A tryptophan sits at the middle of this binding site, between a pair of loop tryptophans on one side and a helix lined with arginine and lysine on the other. The target is a bacterial flavodoxin-like fold domain-containing protein, and the binder is an 80-residue minibinder with three helices. Every structure and binding verdict here comes from computation, not experiment.

Target sequence: MVTVLVVQSHPSEKSFNEAILTRVISHLDTARTDTTLIRLGKEKTILDTNIKKPDSIIFIYPTWWGGYPASFLEWVNLVLTTQNDLFVNVKSILSITTHGSSKLVNLVQGEWGRAYTKRKIATVCHTDVKLKWVSLYKIDRRADSELEEFLQAIGTELDRAIKN

Starting binder: MSELEEIPLNPKNPEDMIEAIRRAFEIFLEHTRDFFDPSFIEKQRELYEKMVRELRETGIIEAVEEVLEELRESFEKELN

In silico complex, binder last:
Amino acid sequence: MVTVLVVQSHPSEKSFNEAILTRVISHLDTARTDTTLIRLGKEKTILDTNIKKPDSIIFIYPTWWGGYPASFLEWVNLVLTTQNDLFVNVKSILSITTHGSSKLVNLVQGEWGRAYTKRKIATVCHTDVKLKWVSLYKIDRRADSELEEFLQAIGTELDRAIKN
Amino acid sequence: MSELEEIPLNPKNPEDMIEAIRRAFEIFLEHTRDFFDPSFIEKQRELYEKMVRELRETGIIEAVEEVLEELRESFEKELN
Repeated sequence: MVTVLVVQSHPSEKSFNEAILTRVISHLDTARTDTTLIRLGKEKTILDTNIKKPDSIIFIYPTWWGGYPASFLEWVNLVLTTQNDLFVNVKSILSITTHGSSKLVNLVQGEWGRAYTKRKIATVCHTDVKLKWVSLYKIDRRADSELEEFLQAIGTELDRAIKN
Repeated sequence: MSELEEIPLNPKNPEDMIEAIRRAFEIFLEHTRDFFDPSFIEKQRELYEKMVRELRETGIIEAVEEVLEELRESFEKELN
């Protein structure tokens, strides 16, 4: 049975961010995973020391200035400084990201979240860890059919993330 | 607390875009300085400064697209 950690950050909005989470949780329930969900909101993050070490991580967040929202970064730094063995068995990190900005503006902002993931998180994971990003840009201007297509595409990537 | 909510993400004119470019570089540097060789960081700085110069000279946001492609390629090469 694959152990999955789902971490969602939603700093003050996004109904689509919640739709992504609903799709992910439903998919993982069908796949019979051992899933833990952490939702990061406005309140101070408290690290639970009883979290089972995952084989796979799913990150869900809106992108802010090329990277993580502040609450997500706070959580990651807390784990890395106080419980860095949490990730030792992780063989897959799937990042599901949304961007309010256009592709042009996003390129200006760089991709420091990808750098941080590879250089700070992946380095404390399993040696074979695979990183994958599924991203949707200009979410406020998307037709409902485009949003639904994105949700369907997540299912394929989820199957890859939990395959062991 | 997120300071990212205080700065516009979708600039609409050259001066707001220059501010966004400078802020974007500051945030990139803050989170990546320790991950990369100083020579890569200086290359990134030079490309961001080039974008600012081209926007000031032309006033056209599309004028920076070639610089953005160079910046992205340099980042992908260094990260991977």

The binder's first helix lies across the target's Trp65, Val108 and central Trp112. The loop after it reaches the target's basic helix around Arg119, and the third helix runs from target Leu104 to Lys118. Each design below makes one or two substitutions in the best design so far.

How does a design with S2I and L79S fare against the starting binder? Prediction: it fares far worse. Binder Leu79, at the end of the third helix, rests against the target's Arg114, Ala115 and Lys118, while Ser2 has no steady partner. The variant cannot be placed with confidence. Serine may be too small and polar to replace leucine, but the two substitutions are not separated.

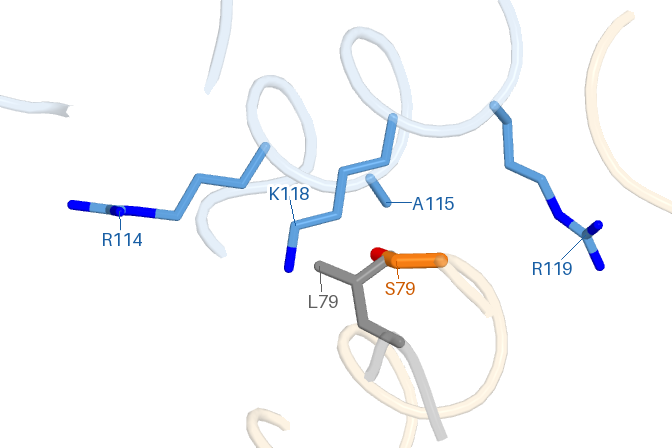
L79S beside target Arg114, Ala115, Lys118 and Arg119, with the old side chain gray, the new one orange and target residues blue. These views use one predicted model apiece and draw its polar contacts as dashes; the text counts only contacts that most of the models share.

If we introduce F36L, should we expect the binder to improve? Prediction: yes, improvement is expected. In the loop after the first helix, binder Phe36 touches target Ala115 and Arg119; leucine keeps only Arg119. Binder Glu78 gains a salt bridge to that arginine and Ile27 reaches target Trp64, although Leu79 leaves target Lys118. The smaller side chain may give the arginine room to pair up. F36L is carried forward.

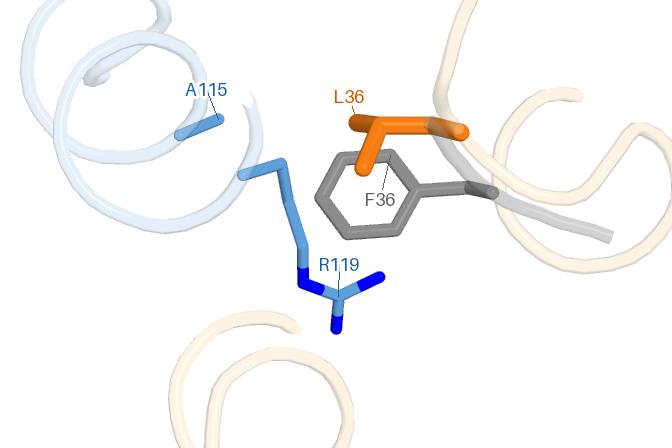
F36L near target Ala115 and Arg119.

Does binding survive R23K intact? Prediction: yes, it is about unchanged. Binder Arg23, in the first helix, lies against target Trp65, and lysine does the same. Both offer a long, positively tipped chain that suits an aromatic ring. The substitution is not kept.

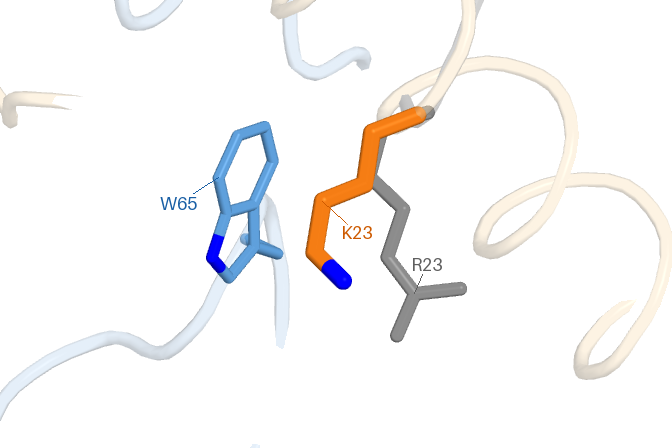
R23K beside target Trp65.

Is M17F an upgrade over the best design so far? Prediction: no, it is a sideways move. Binder Met17, early in the first helix, touches target Val108, whereas phenylalanine finds no steady partner. That contact appears dispensable, and methionine stays.

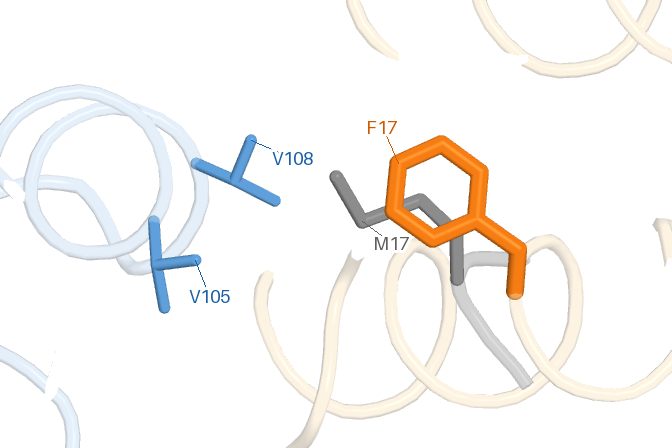
M17F near target Val105 and Val108.

Can a design with L9W and F35W out-bind the best design so far? Prediction: no, it falls short. Binder loop residue 9 trades target Trp65 and Gln109 for Val105 and Val108, while Trp35 keeps phenylalanine's partners on the basic helix. The binder shifts, separating its Ile21 from target Val108 and its Leu36 from Arg119. Extra bulk at either position could be responsible.

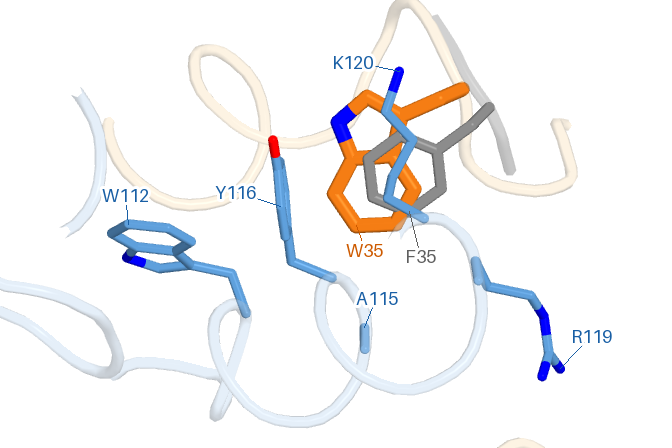
F35W among target Trp112, Ala115, Tyr116, Arg119 and Lys120.

How does the pair R23E and A24I compare? Prediction: it fares far worse. Binder Arg23 leans on target Trp65, and Ala24 nestles among target Trp65, Val108 and Gln109. No reliable pose emerges for the variant. Isoleucine may crowd that space, glutamate may suit the ring poorly, or both.

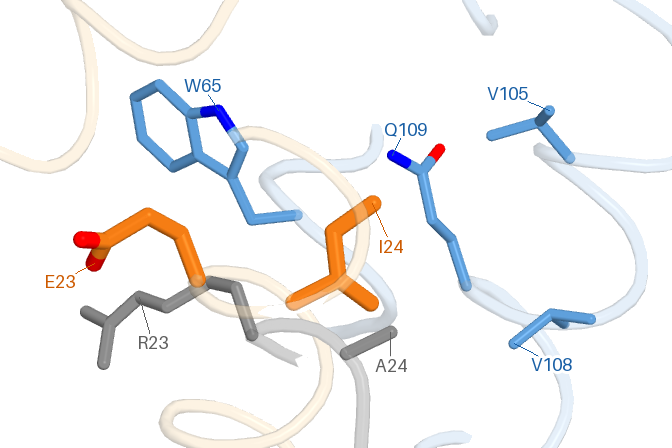
A24I and R23E near target Trp65, Val105, Val108 and Gln109.

Should we expect improvement from S2Q with H31W? Prediction: no, expect a decline. Binder residue 2 has little contact in either form. In the first helix, Trp31 keeps histidine's contact with target Trp112 but exchanges Trp64 for Leu73, and binder Leu9 loses target Trp65 and Gln109. The larger ring may fit less well, though its effect is not isolated.

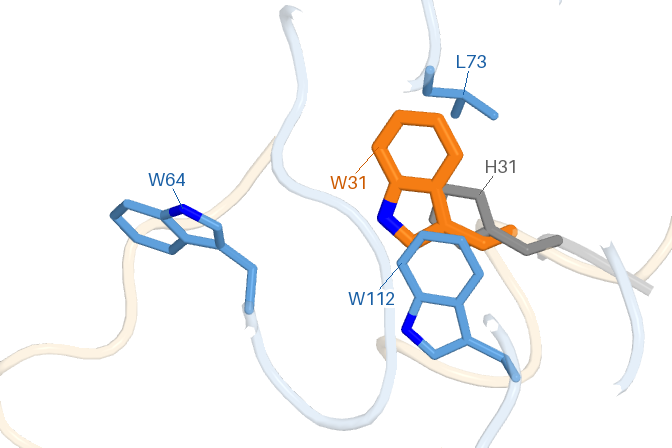
H31W with target Trp64, Leu73 and Trp112.

Does binding hold with E5D and R23K together? Prediction: yes, and it improves. Binder Glu5, in the opening loop, only grazes target Trp64, and aspartate has no steady partner. Lys23 keeps target Trp65. Since R23K alone is neutral, the gain seems to need E5D, alone or in combination, but the contacts do not explain it. Both substitutions join F36L.

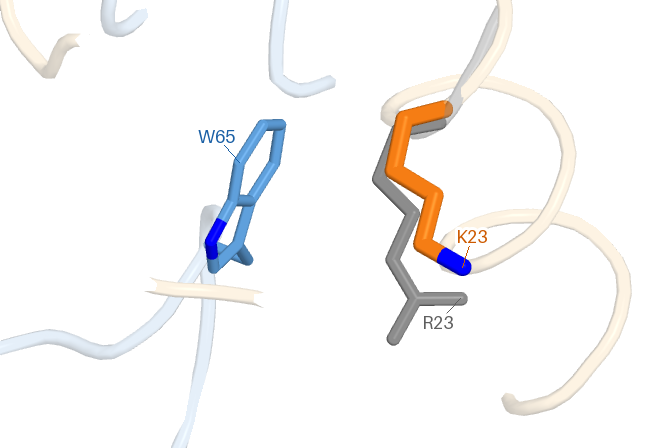
R23K next to target Trp65.

Is K23E with F35V an upgrade? Prediction: no, it is a large downgrade. Binder Glu23 still meets target Trp65, and Val35 still meets target Ala115, Tyr116, Arg119 and Lys120, but binder Ile27 loses target Trp112. The reversed charge may matter, as may valine's smaller surface. Keeping the same neighbours need not mean fitting them equally well.

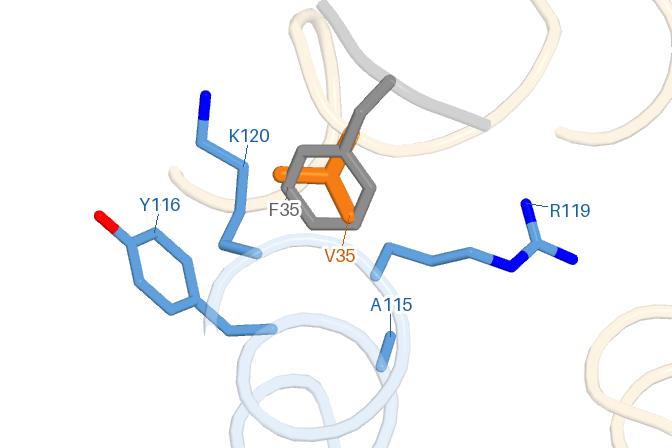
F35V facing target Ala115, Tyr116, Arg119 and Lys120.

Can L71A with R72I out-bind the best design so far? Prediction: no, it falls far short. Binder Leu71 and Arg72, in the third helix, only brush target Leu107, yet the variant has no dependable pose. Such light contacts do not explain the drop; the substitutions might disturb the binder's own helix packing.

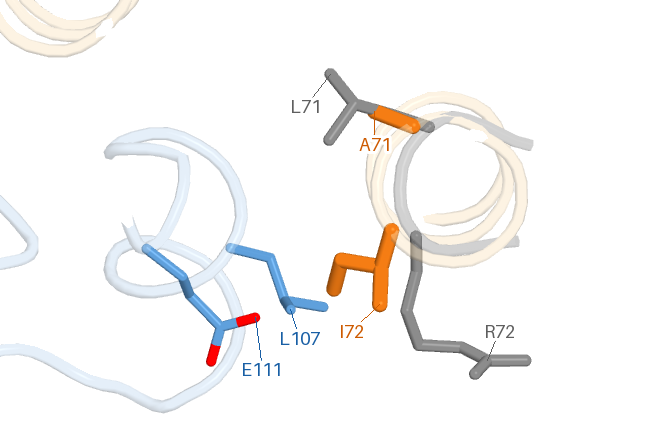
R72I and L71A, laid onto the earlier design's pose, near target Leu107 and Glu111.

How does E30K fare? Prediction: it fares far worse. Neither glutamate nor lysine at this first-helix position touches the target steadily. The binder nevertheless shifts: its Lys23 and Ala24 leave target Trp65, and Ala24 moves from target Val108 to Leu104. The effect seems indirect, perhaps because the charge reversal upsets the binder's own helix or its approach to a partly basic surface.

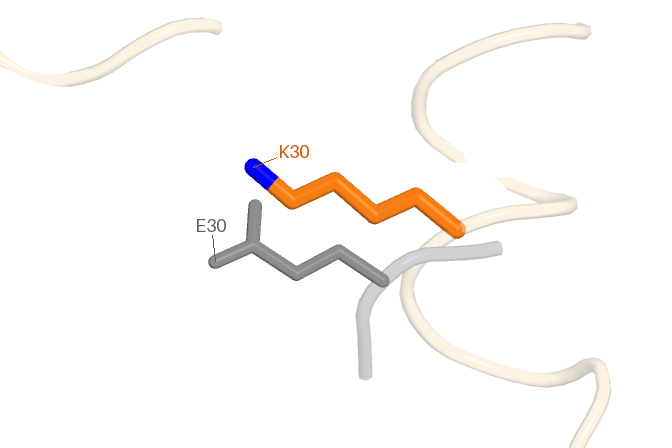
E30K, with no target residue close enough to be drawn.

If we introduce K23D, should the binder improve? Prediction: no, expect a steep decline. Aspartate loses lysine's contact with target Trp65, and binder Ile27 loses target Trp112. With arginine and lysine interchangeable and both Glu23 designs also scoring poorly, this position appears to favor a long, positive side chain over an acidic one.

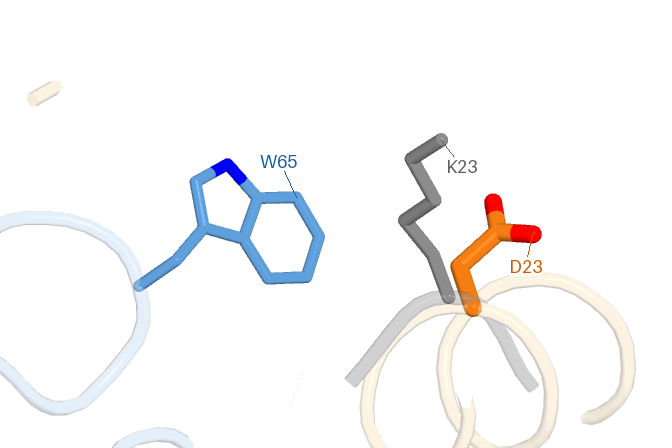
K23D near target Trp65.

Does binding come through L9P intact? Prediction: no, it weakens. In the best design so far, binder Leu9 sits against target Gly100. Proline only skims target Val105 and Gln109, and the pose moves. Its ring restricts the backbone, which may redirect the opening loop.

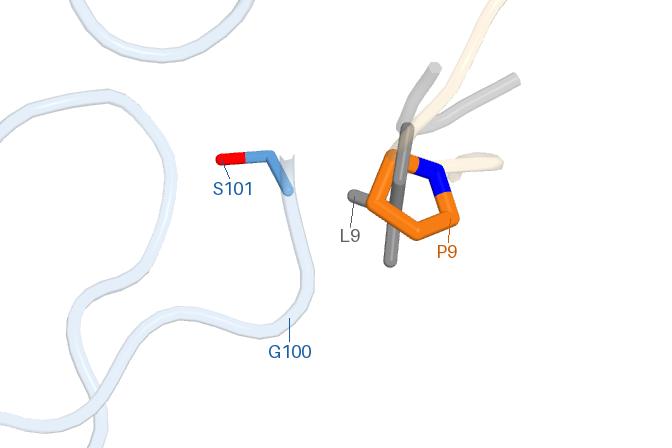
L9P near target Gly100 and Ser101.

Is I21L with A24E an upgrade? Prediction: no, it is a major downgrade. Binder Ile21 and Ala24 both press on target Val108 from the first helix, and the variant's placement is uncertain. Glutamate would put bulk and charge into a close, largely nonpolar space. Both designs that enlarge Ala24 lack a trustworthy pose, though each carries a second substitution.

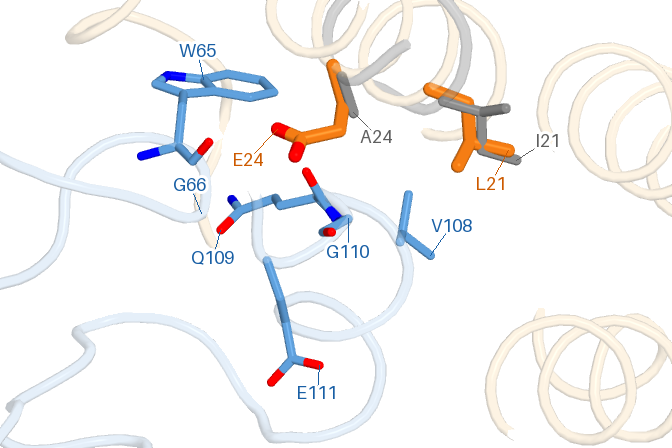
A24E and I21L, laid onto the earlier design's pose, near target Trp65, Val108 and Gln109.

Can L79V out-bind the best design so far? Prediction: no, it falls well short. Binder Leu79 here spans target Arg114, Ala115, Lys118 and Arg119, while valine reaches only Ala115 and Lys118. Leucine's length probably lets it lie along the nonpolar stems of the arginines, a reading that also fits the design with Ser79.

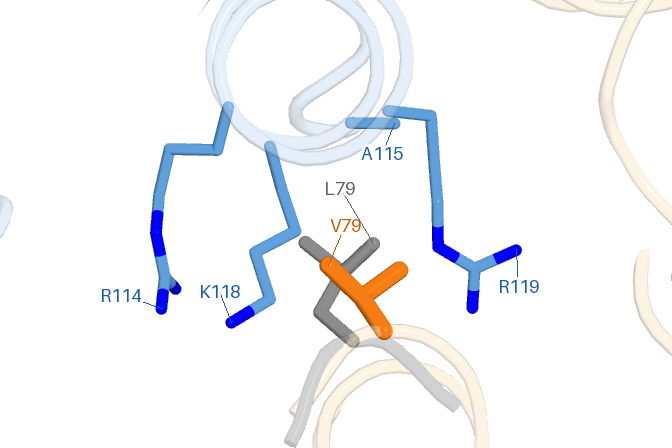
L79V beside target Arg114, Ala115, Lys118 and Arg119.

How does L71Y compare with the best design so far? Prediction: it fares far worse. Where binder Leu71 hardly reaches target Leu107, tyrosine contacts Leu107 and Val108 and hydrogen-bonds to the Val108 backbone. However, binder Tyr48 loses its own bond to that backbone, and binder Ile27 and Phe28 lose target Trp112. The new contacts appear to displace more valuable ones.

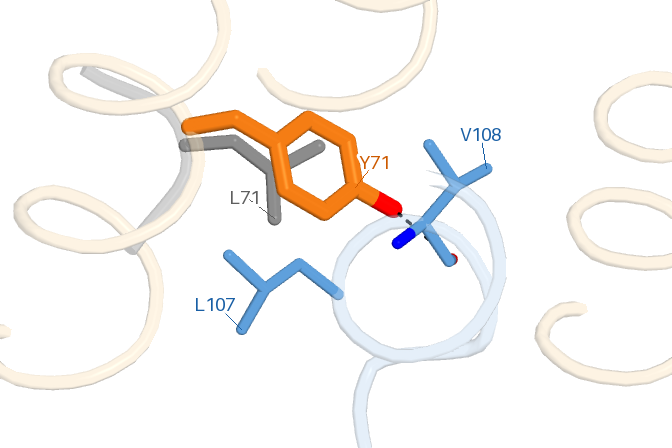
L71Y with target Leu107 and Val108.

Should we expect improvement from H31A with F75Y? Prediction: no, expect a large decline. Binder Ala31 still touches target Trp112, with less surface than histidine. In the third helix, Tyr75 adds hydrogen bonds to the backbone of target Gly110 and Glu111 but gives up phenylalanine's contact with Arg114. Binder Phe28 also loses target Trp112, and Leu79 loses Arg114. The added bonds seemingly cannot offset this, and either substitution could be the cause.

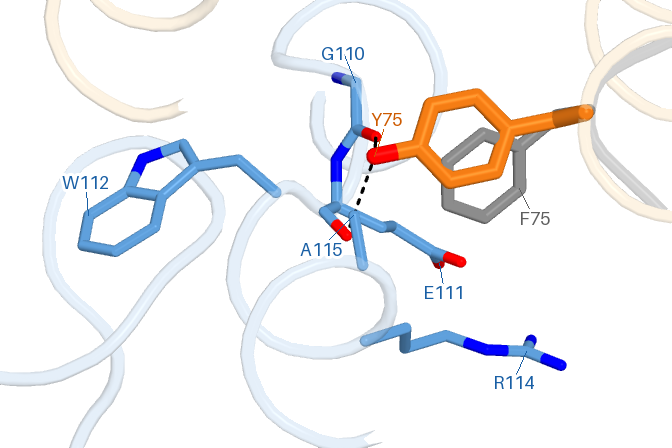
F75Y among target Gly110, Glu111, Trp112, Arg114 and Ala115.

Does binding survive N10D intact? Prediction: yes, and it improves. Binder Asn10, in the opening loop, touches target Ser101 and hydrogen-bonds to the backbone of Gly100 and Ser102. Aspartate gives up the Gly100 bond but engages both the backbone and side chain of Ser102 and reaches Val105, while binder Pro8 settles on target Trp65. A carboxylate is a strong acceptor for backbone amides and serine hydroxyls, which may explain the gain. N10D is kept.

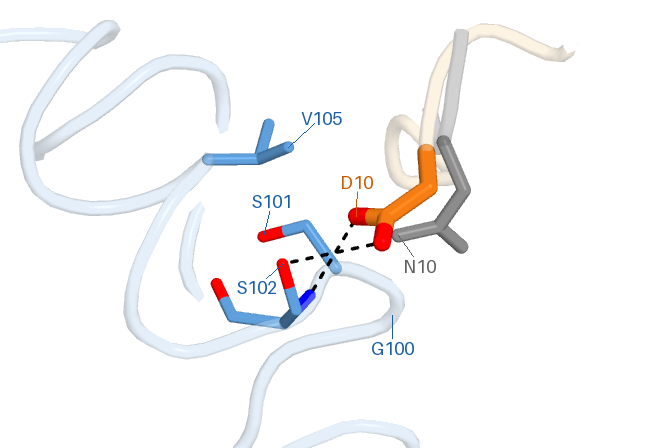
N10D with target Gly100, Ser101, Ser102 and Val105.

The best design overall carries E5D, N10D, R23K and F36L. It is predicted to bind far better than the starting binder, with a confidently modelled interface.

Final binder: MSELDEIPLDPKNPEDMIEAIRKAFEIFLEHTRDFLDPSFIEKQRELYEKMVRELRETGIIEAVEEVLEELRESFEKELN

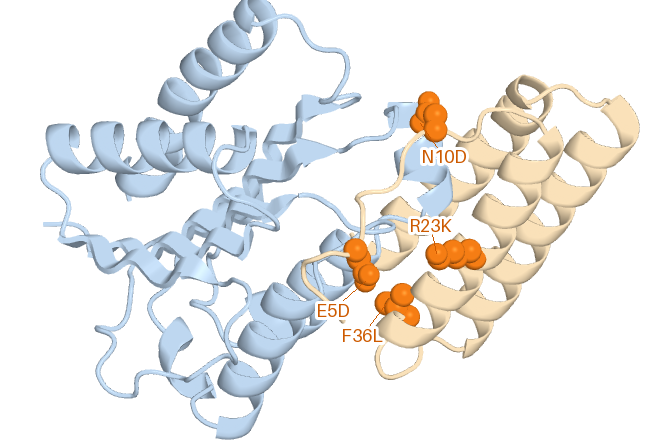
The whole final complex, with the target pale blue, the binder pale orange and side chains that differ from the start as orange spheres.

The predictions favor a binder that covers the target's tryptophans and Val108 closely. That means a long, positive side chain at binder position 23 against target Trp65, probably a small one at 24, and Ile27, Phe28 and His31 around target Trp112. Binder Ile21 and Leu68 flank target Val108, and Tyr48 hydrogen-bonds to its backbone.

Along the target's basic helix, the favored design uses phenylalanine at binder positions 35 and 75, leucine at 36 and 79, and Glu76 and Glu78 paired with target Arg114 and Arg119. At the target's Gly100 to Ser102 loop, it prefers aspartate at binder position 10.

The predictions argue against an acidic residue at binder position 23, a shorter side chain at 79, proline at 9, lysine at 30 and tyrosine at 71. Above all, they give no reward for new contacts that come at the expense of the packing around target Trp112.